An antibody Fv against a Pedobacter cold shock protein

The target is a cold shock protein of the CspA family from Pedobacter, a family of small nucleic acid binders. The site is mostly loops, with a little helix and strand.

Target sequence: MRTTGKVKWFNSAKGFGFITPEDGGKDIFVHFSAIAGDSFRELNEGDSVEFELNEGKKGPEASNVTVL

Starting Fv: VH: QVQLQESGPGLVKPSETLSLTCTVSGGGYDIDFLNLGWIRQPPGKGLEWIGSITGGRTTLYNPSLKSRVTISVDTSKNQFSLKMNSMTAADTAVYYCARIRVRFRRRRRRYTEAWFDYWGQGTLVTVSS VL: QSALTQPPSVSGAPGQRVAISCTGSSANIDDGNVIHWYQQLPRTAPKLLIYGANKRPSGVPDRFSGSQSGTSASLVITGLQPEDEADYFCQSYLSGSSRFVFGTGTKVTVL

In silico complex, binder last:
């Protein structure tokens, strides 16, 4: 299931951050390794993203994250 | 604040291989999550991008140099390295490592903005007998 | 060739306005090639001055501004100061070919 949201923040030093979902649910964890991309992997605060929502061990987690 | 420090020999003989290392420190940064590049500047001349590595270990090279260049990362030492074969006098330059920032955009189509937001101080490499 | 062309030099007296152009070759630049700018003071490394065509990183004075229309970009320095005497380079990332391209460089002289 693909959904959308905006990057709330991303800590490039630690390689993770959170996405605020468009539907207003809880913030969704995103790890650097989940970022889909051409040559570079980075998320910036305020980026609009599309992703697959999964249930991780510590709560909702994003995978296959694409910047729109 | 991330810190980037270039190190390596200041003098290389013609036809030999240059090896440079950029050590990443400060700010708790893990090199696995950084986008980094090598840029050079011959004395009194402009800037030339050599190549880069993304946090996913994907390398990109300037096509004009690609046959002679290898870029790698050693995660255990937090080091970003450049190897350049077959050095000539034309390769005399100040060599910089720099952090790359990116922003993904969509206008008429998707594209990437990428720029160098922090630079090391550079190291001069002279190619001479 | 994918080159960004800048004037070799510009000059101005203290307090004046100078502008530096950055123009891509027509075959290799489009609306997606956003221009970034670097200042290189004598004997130092380049420093990011403007990114995303018109954004200033923290610590860059507001007398530096950038703009871009199509394949042409401009860096403007108002209230020119003696410490602004430096080389200035524009840069783009060609997303279609995954290459970084720097401009030819412009020397700013403060009279």
């Amino acid at each position: 299931m693909r959904t959308t949201g905006k990057v709330k923040w991303f800590n490039s030093a630690k390689g993770f951050g959170f996405i605020t979902p468009e539907d207003g649910g809880k913030d969704i964890f995103v790890h650097f390794s989940a970022i889909a991309g051409d040559s570079f992997r980075e998320l910036n605060e305020g980026d609009s993203v599309e992703f697959e929502l999964n249930e991780g061990k510590k709560g909702p987690e994003a995978s296959n994250v694409t910047v729109l | 604040q991330v810190q980037l420090q270039e190190s390596g020999p200041g003098l290389v003989k013609p036809s030999e291989t240059l090896s440079l290392t950029c050590t990443v420190s400060g700010g708790g940064y893990d090199i696995d999550f950084l986008n980094l590049g090598w840029i050079r500047q011959p004395p009194g001349k402009g800037l030339e991008w050599i190549g880069s590595i993304t946090g996913g270990r994907t390398t990109l090279y300037n096509p004009s140099l690609k046959s002679r260049v290898t870029i790698s990362v050693d995660t255990s030492k937090n080091q970003f390295s450049l190897k350049m074969n077959s050095m000539t006098a034309a390769d005399t330059a100040v060599y910089y490592c720099a952090r790359i920032r990116v922003r993904f955009r969509r206008r008429r189509r998707r594209y990437t903005e990428a720029w160098f937001d922090y630079w090391g101080q550079g190291t001069l490499v002279t190619v001479s007998s | 060739q994918s080159a960004l062309t800048q004037p070799p030099s510009v000059s101005g007296a203290p307090g004046q306005r100078v502008a530096i152009s950055c123009t891509g070759s027509s075959a290799n630049i489009d609306d997606g090639n956003v221009i970034h700018w670097y200042q290189q003071l004598p004997r130092t490394a380049p420093k990011l001055l403007i990114y995303g065509a018109n954004k200033r990183p923290s610590g860059v004075p507001d007398r530096f501004s950038g703009s871009q229309s199509g394949t042409s970009a401009s860096l403007v320095i108002t209230g020119l100061q003696p410490e602004d005497e430096a080389d200035y380079f524009c840069q783009s990332y060609l997303s279609g070919s995954s290459r970084f391209v720097f401009g030819t460089g412009t020397k700013v002289t403060v009279l």

The Fv starts out over the target's loop around Phe40 and Glu42, with CDR-H1 reaching Ala13, Lys14, Gly15 and Phe32. Numbering is sequential along each chain, not by an antibody scheme. All structures and outcomes here are computed, not measured.

Trial 1. The swaps are heavy-chain D30N+N35Y+T112L. Asn35 lies against target Phe40 and hydrogen-bonds to Glu42, while Asp30 and Thr112 graze target Ala13 and Phe40, respectively. The predicted binding verdict is unfavorable, and the starting design stays. No reliable bound structure emerges. Tyrosine may be too large for the asparagine's polar niche, but no swap is tested alone.

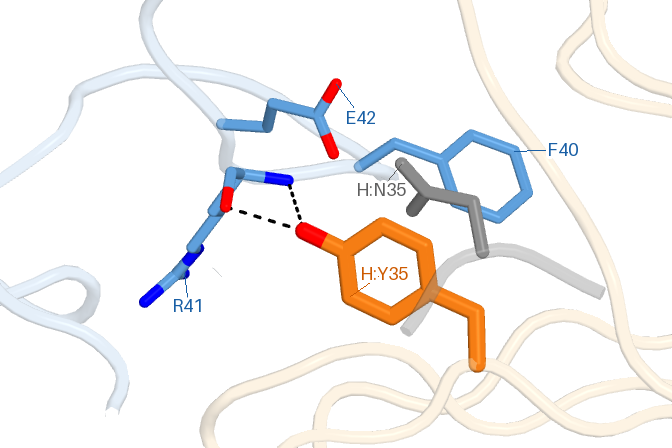
Heavy-chain N35Y near target Phe40, Arg41 and Glu42, with the old side chain gray, the new one orange and target residues blue. Only one of the repeated predictions is pictured each time, with dashes for its possible hydrogen bonds; a bond that most other predictions lack is treated as absent in the text.

Trial 2. Heavy-chain F33S removes a CDR-H1 ring that rests on target Lys14, Gly15 and Phe32. This variant is predicted to bind less tightly than the running best. Its placement is uncertain. With the rest of the loop unchanged, serine probably leaves the ring's space unfilled.

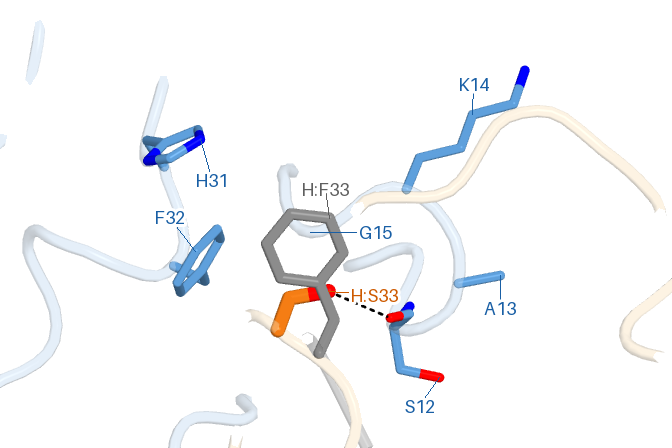
Heavy-chain F33S beside target Ser12 through Gly15, His31 and Phe32.

Trial 3. Heavy-chain F33L replaces the same ring with a branched hydrophobic side chain. So here's the deal: it is predicted to bind worse. Again no trustworthy complex results, suggesting that hydrophobicity alone cannot replace the flat ring in this version of the loop.

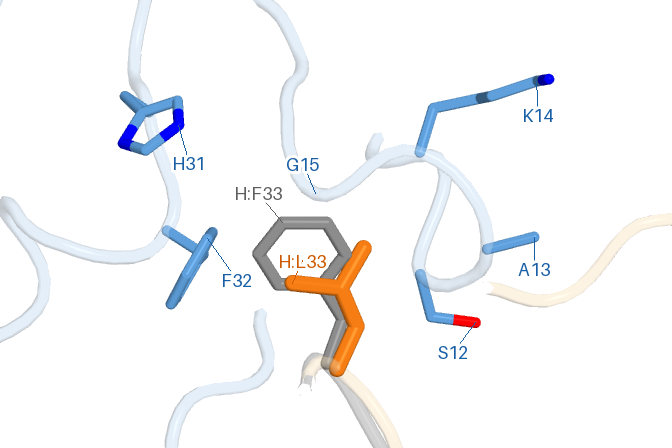
Heavy-chain F33L beside target Ser12 through Gly15, His31 and Phe32.

Trial 4. Heavy-chain F104R changes a CDR-H3 residue that leans on target Val67. With this swap, the modelled binder appears to bind more tightly, and it becomes the running best. Arg104 keeps that contact, forms a salt bridge with target Asp38 and hydrogen-bonds to the Glu42 backbone. Arginine likely fits because its long stem covers nonpolar surface while its charged tip reaches the acid. Elsewhere, heavy-chain Asn35 and Thr54 gain hydrogen bonds to the target's Phe40 backbone and Ser39, respectively, though heavy-chain Leu60 leaves Phe40.

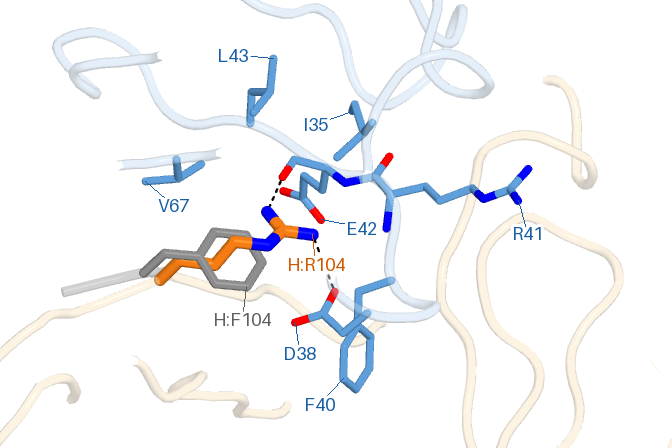
Heavy-chain F104R among target Ile35, Asp38, Phe40 through Leu43, and Val67.

Trial 5. Heavy-chain Y29F+R104F+R106Y alters Tyr29, which touches target Ala13, the newly installed Arg104, and Arg106, which touches target Leu68. Predicted binding deteriorates, so the running best stands. The rings at 29 and 106 keep those partners, and Phe104 contacts target Phe40, Glu42 and Val67, but the Asp38 salt bridge is gone. Given trial 4, losing the arginine at 104 is the likeliest cause.

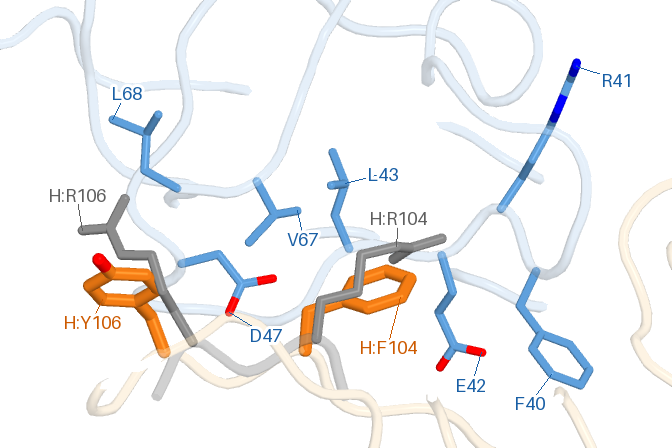
Heavy-chain R104F+R106Y near target Phe40, Glu42, Val67 and Leu68.

Trial 6. Heavy-chain T58H+T112K comes with light-chain Y93L. Thr58 sits against target Ser39, Thr112 hydrogen-bonds to target Asp38, and both Thr112 and Tyr93 flank target Phe40. The combination is predicted to reduce affinity sharply. The model cannot settle on a binding mode. Disturbing both chains around Phe40 could explain this, though the blame cannot be divided.

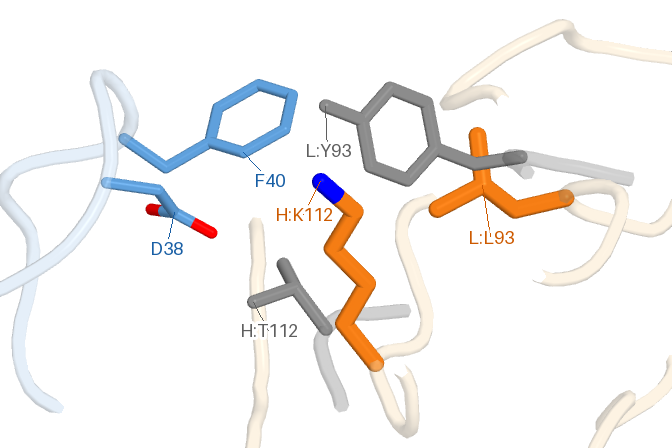
Heavy-chain T112K and light-chain Y93L near target Asp38 and Phe40.

Trial 7. Heavy-chain R101I replaces the CDR-H3 arginine that forms a salt bridge with target Glu42. The computed verdict is strongly unfavorable. There is no dependable structure to inspect, but isoleucine offers neither charge nor side-chain hydrogen bonds, so the glutamate presumably loses an important partner.

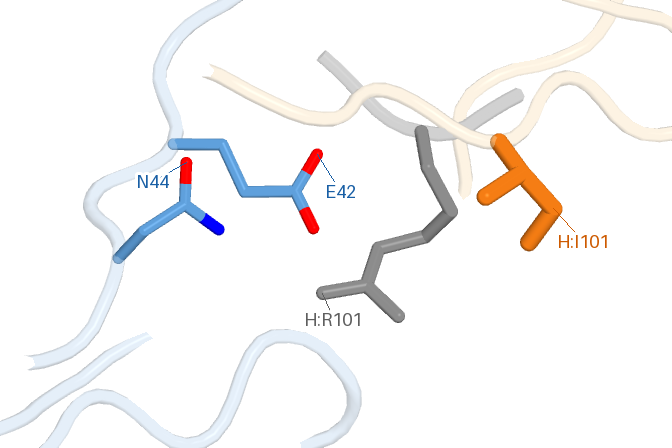
Heavy-chain R101I near target Glu42 and Asn44.

Trial 8. Heavy-chain D32E lengthens a CDR-H1 acid that only brushes target Phe32. The variant is predicted to bind more tightly and becomes the running best. The glutamate makes no lasting target contact, so any benefit looks indirect. In CDR-H2, the heavy-chain Gly56 backbone and Thr58 gain hydrogen bonds to target Ser39, perhaps because the loops settle differently.

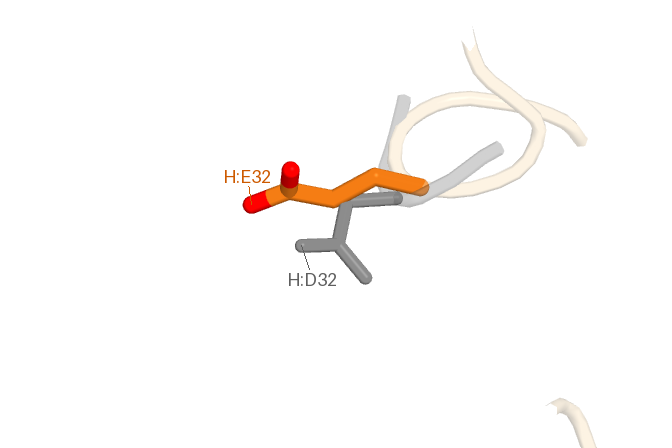
Heavy-chain D32E, with no target residue close enough to be drawn.

Trial 9. Heavy-chain F33S is tried on this updated design, where the ring still covers target Lys14, Gly15 and Phe32. Here's what the prediction says: it binds worse. Ser33 hydrogen-bonds to the backbone of target Ser12 and Ala13 and still touches Phe32, but heavy-chain Asn35 loses its hydrogen bonds to target Phe40 and Glu42. The new polar contacts apparently do not repay the losses.

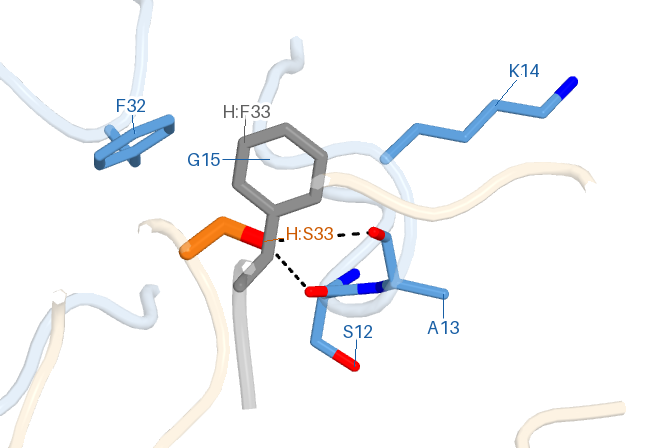
Heavy-chain F33S next to target Ser12 through Gly15 and Phe32.

Trial 10. Heavy-chain F33G removes that side chain altogether, along with its cover over the same patch. The binder appears, in the model, to bind less tightly. Gly33 only skims target Ser12, Phe32 and Arg41, and heavy-chain Gly56 and Thr58 lose their hydrogen bonds to target Ser39. Shrinking position 33 by itself seems to unsettle neighboring contacts too.

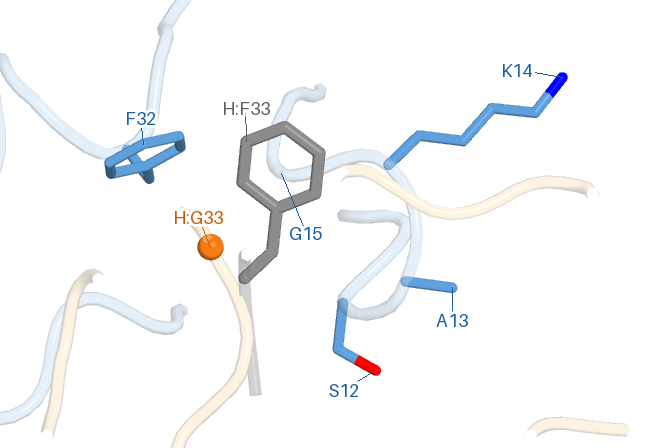
Heavy-chain F33G next to target Ser12 through Gly15 and Phe32.

Trial 11. Heavy-chain F116Y adds a hydroxyl to a CDR-H3 ring with no persistent target contact. Predicted binding remains comparable, and the swap is not kept. The tyrosine also stays clear of the target, which probably explains the indifference.

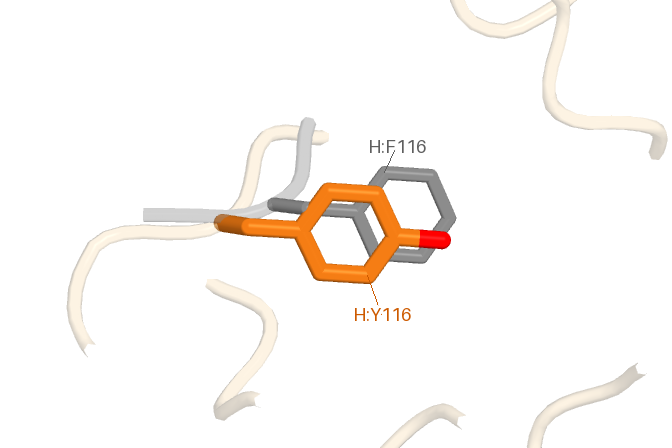
Heavy-chain F116Y, with no target residue near enough to show.

Trial 12. Heavy-chain G55L puts a side chain on a CDR-H2 glycine lying lightly against target Phe32, Ser39, Phe40 and Arg41. In the computed complex, this is a severely affinity-reducing change. No convincing arrangement is found. The backbone probably passes too close to the target to admit leucine, or needs a conformation that favors glycine.

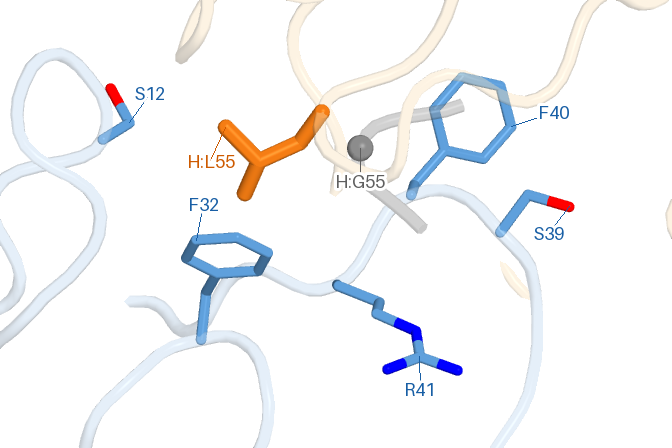
Heavy-chain G55L amid target Ser12, Phe32, Ser39, Phe40 and Arg41.

Trial 13. Heavy-chain N35Q+V102Y joins light-chain Y93R. All three original residues touch target Phe40. Asn35 also hydrogen-bonds to its backbone and to target Glu42, while Val102 lies against Glu42 and makes a backbone hydrogen bond to target Asn44. The predicted verdict is very unfavorable, and the binding geometry is unresolved. Extra bulk and a new charge may spoil the pocket around Phe40.

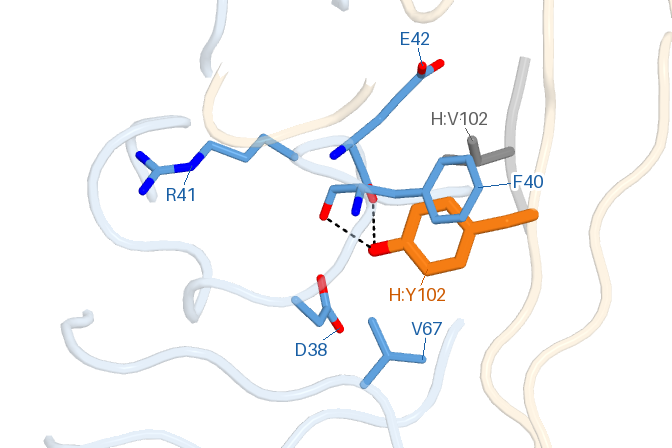
Heavy-chain V102Y near target Asp38, Phe40, Arg41, Glu42 and Val67.

Trial 14. Heavy-chain N35L+T54M+T58S changes a set of hydrogen-bonding residues: Asn35 bonds to target Phe40 and Glu42, and both threonines to target Ser39. The variant is expected to bind far less tightly than the running best. The complex cannot be modelled with confidence. Leucine and methionine cannot reproduce those bonds, a plausible cause that this combination does not isolate.

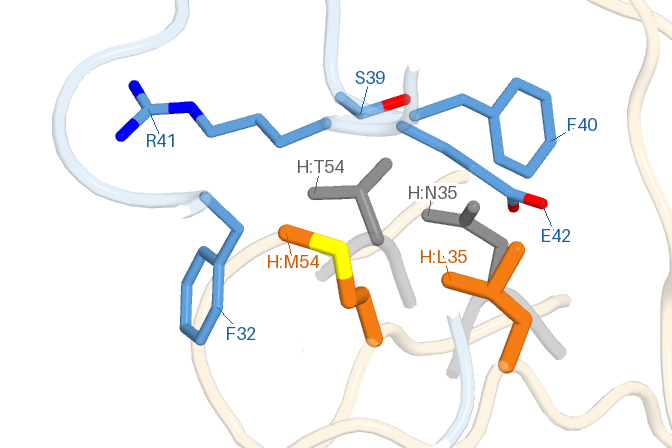
Heavy-chain T54M+N35L near target Phe32 and Ser39 through Glu42.

Trial 15. Heavy-chain T54S trims a methyl from the threonine that hydrogen-bonds to target Ser39 and nestles against Ser39 and Phe40. The upshot is much worse predicted binding. Ser54 makes only glancing contact with target Ser39, Phe40 and Arg41, and heavy-chain Gly56 and Thr58 also lose their bonds to Ser39. Threonine's branch probably both fills space and aims the hydroxyl.

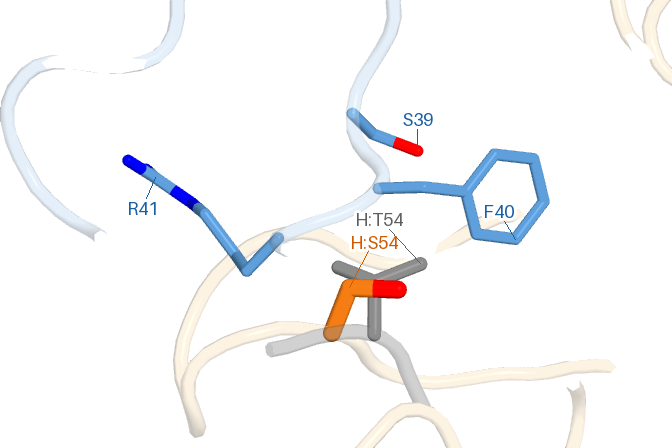
Heavy-chain T54S beside target Ser39, Phe40 and Arg41.

Trial 16. Heavy-chain F33S+L34G is paired with light-chain R99L. Phe33 covers target Lys14, Gly15 and Phe32, Leu34 grazes target Ser12, and Arg99 has no regular target partner. With these swaps, the modelled binder appears to bind more tightly and becomes the running best. Heavy-chain Ser33 and Glu32 both contact target Phe32, while Gly34 and light-chain Leu99 make no sustained contact. The heavy-chain Gly55 backbone now hydrogen-bonds to target Ser39 and Arg41, as some neighboring bonds to Ser39 disappear. Since F33S alone was predicted to hurt, its companions evidently matter. Glycine may let CDR-H1 reseat, but neither companion is tested separately.

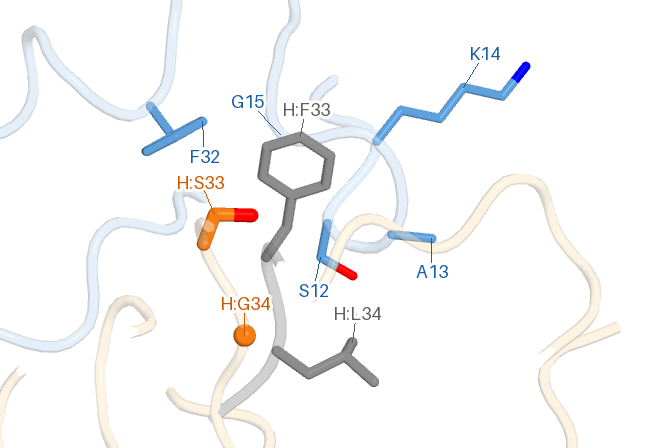
Heavy-chain F33S+L34G near target Ser12 through Gly15 and Phe32.

Trial 17. The swaps are heavy-chain G28Y+E32L+V102F. Gly28 brushes target Ala13 and Lys14, Glu32 touches target Phe32, and Val102 sits against target Phe40 and Glu42. Predicted binding deteriorates greatly, with no credible docking. As in trial 13, a ring at 102 may crowd the target loop, though the other swaps could contribute.

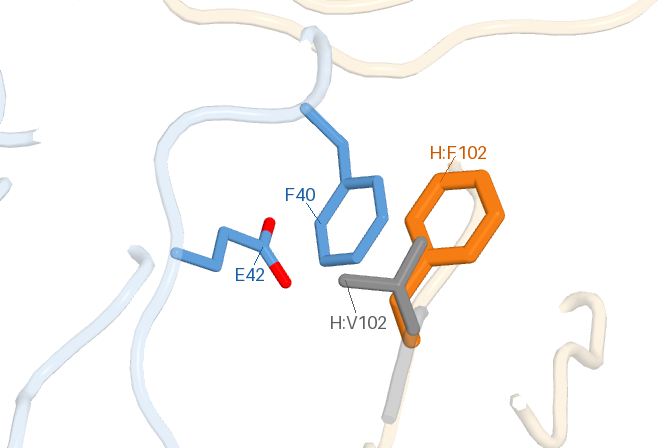
Heavy-chain V102F beside target Phe40 and Glu42.

Trial 18. Heavy-chain T112Y enlarges a CDR-H3 threonine resting against target Phe40. This is predicted to be a strongly affinity-reducing change. The model gives no clear placement. The space probably suits a compact residue, consistent with the combinations that put leucine or lysine here.

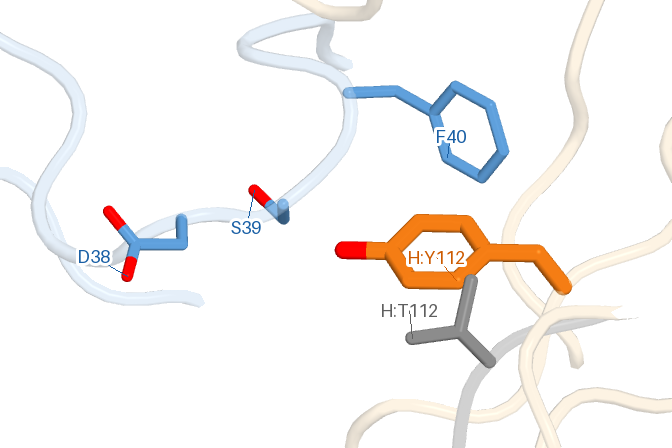
Heavy-chain T112Y near target Asp38, Ser39 and Phe40.

The overall best is the trial 16 design, carrying heavy-chain D32E+F33S+L34G+F104R and light-chain R99L. It is predicted to bind far better than the start, with moderate confidence in its interface.

Final Fv: VH: QVQLQESGPGLVKPSETLSLTCTVSGGGYDIESGNLGWIRQPPGKGLEWIGSITGGRTTLYNPSLKSRVTISVDTSKNQFSLKMNSMTAADTAVYYCARIRVRRRRRRRRYTEAWFDYWGQGTLVTVSS VL: QSALTQPPSVSGAPGQRVAISCTGSSANIDDGNVIHWYQQLPRTAPKLLIYGANKRPSGVPDRFSGSQSGTSASLVITGLQPEDEADYFCQSYLSGSSLFVFGTGTKVTVL

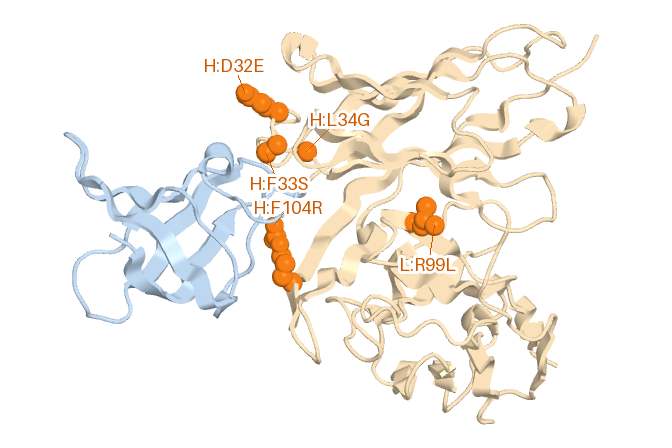
The final complex, with the target pale blue, the binder pale orange and side chains that differ from the start as orange spheres.

So what does this target want? The predictions favor a close fit around its Phe40, supplied by heavy-chain Asn35, Thr54, Val102 and Thr112 plus light-chain Tyr93. They favor arginines facing its acids, with heavy-chain Arg101 on Glu42 and Arg104 on Asp38. Along the target's Ser39 to Arg41, they favor threonine at heavy-chain 54, where even serine falls short, and glycine at 55. Against target Phe32, heavy-chain position 33 does best as phenylalanine unless serine arrives with heavy-chain L34G and light-chain R99L, and glutamate is preferred to aspartate at heavy-chain 32.

The predictions argue against hydrophobic replacements for those arginines and against bulk at heavy-chain 55 or 112. Changes at heavy-chain 35 and 102 or light-chain 93 also look risky, though that evidence comes only from combined swaps.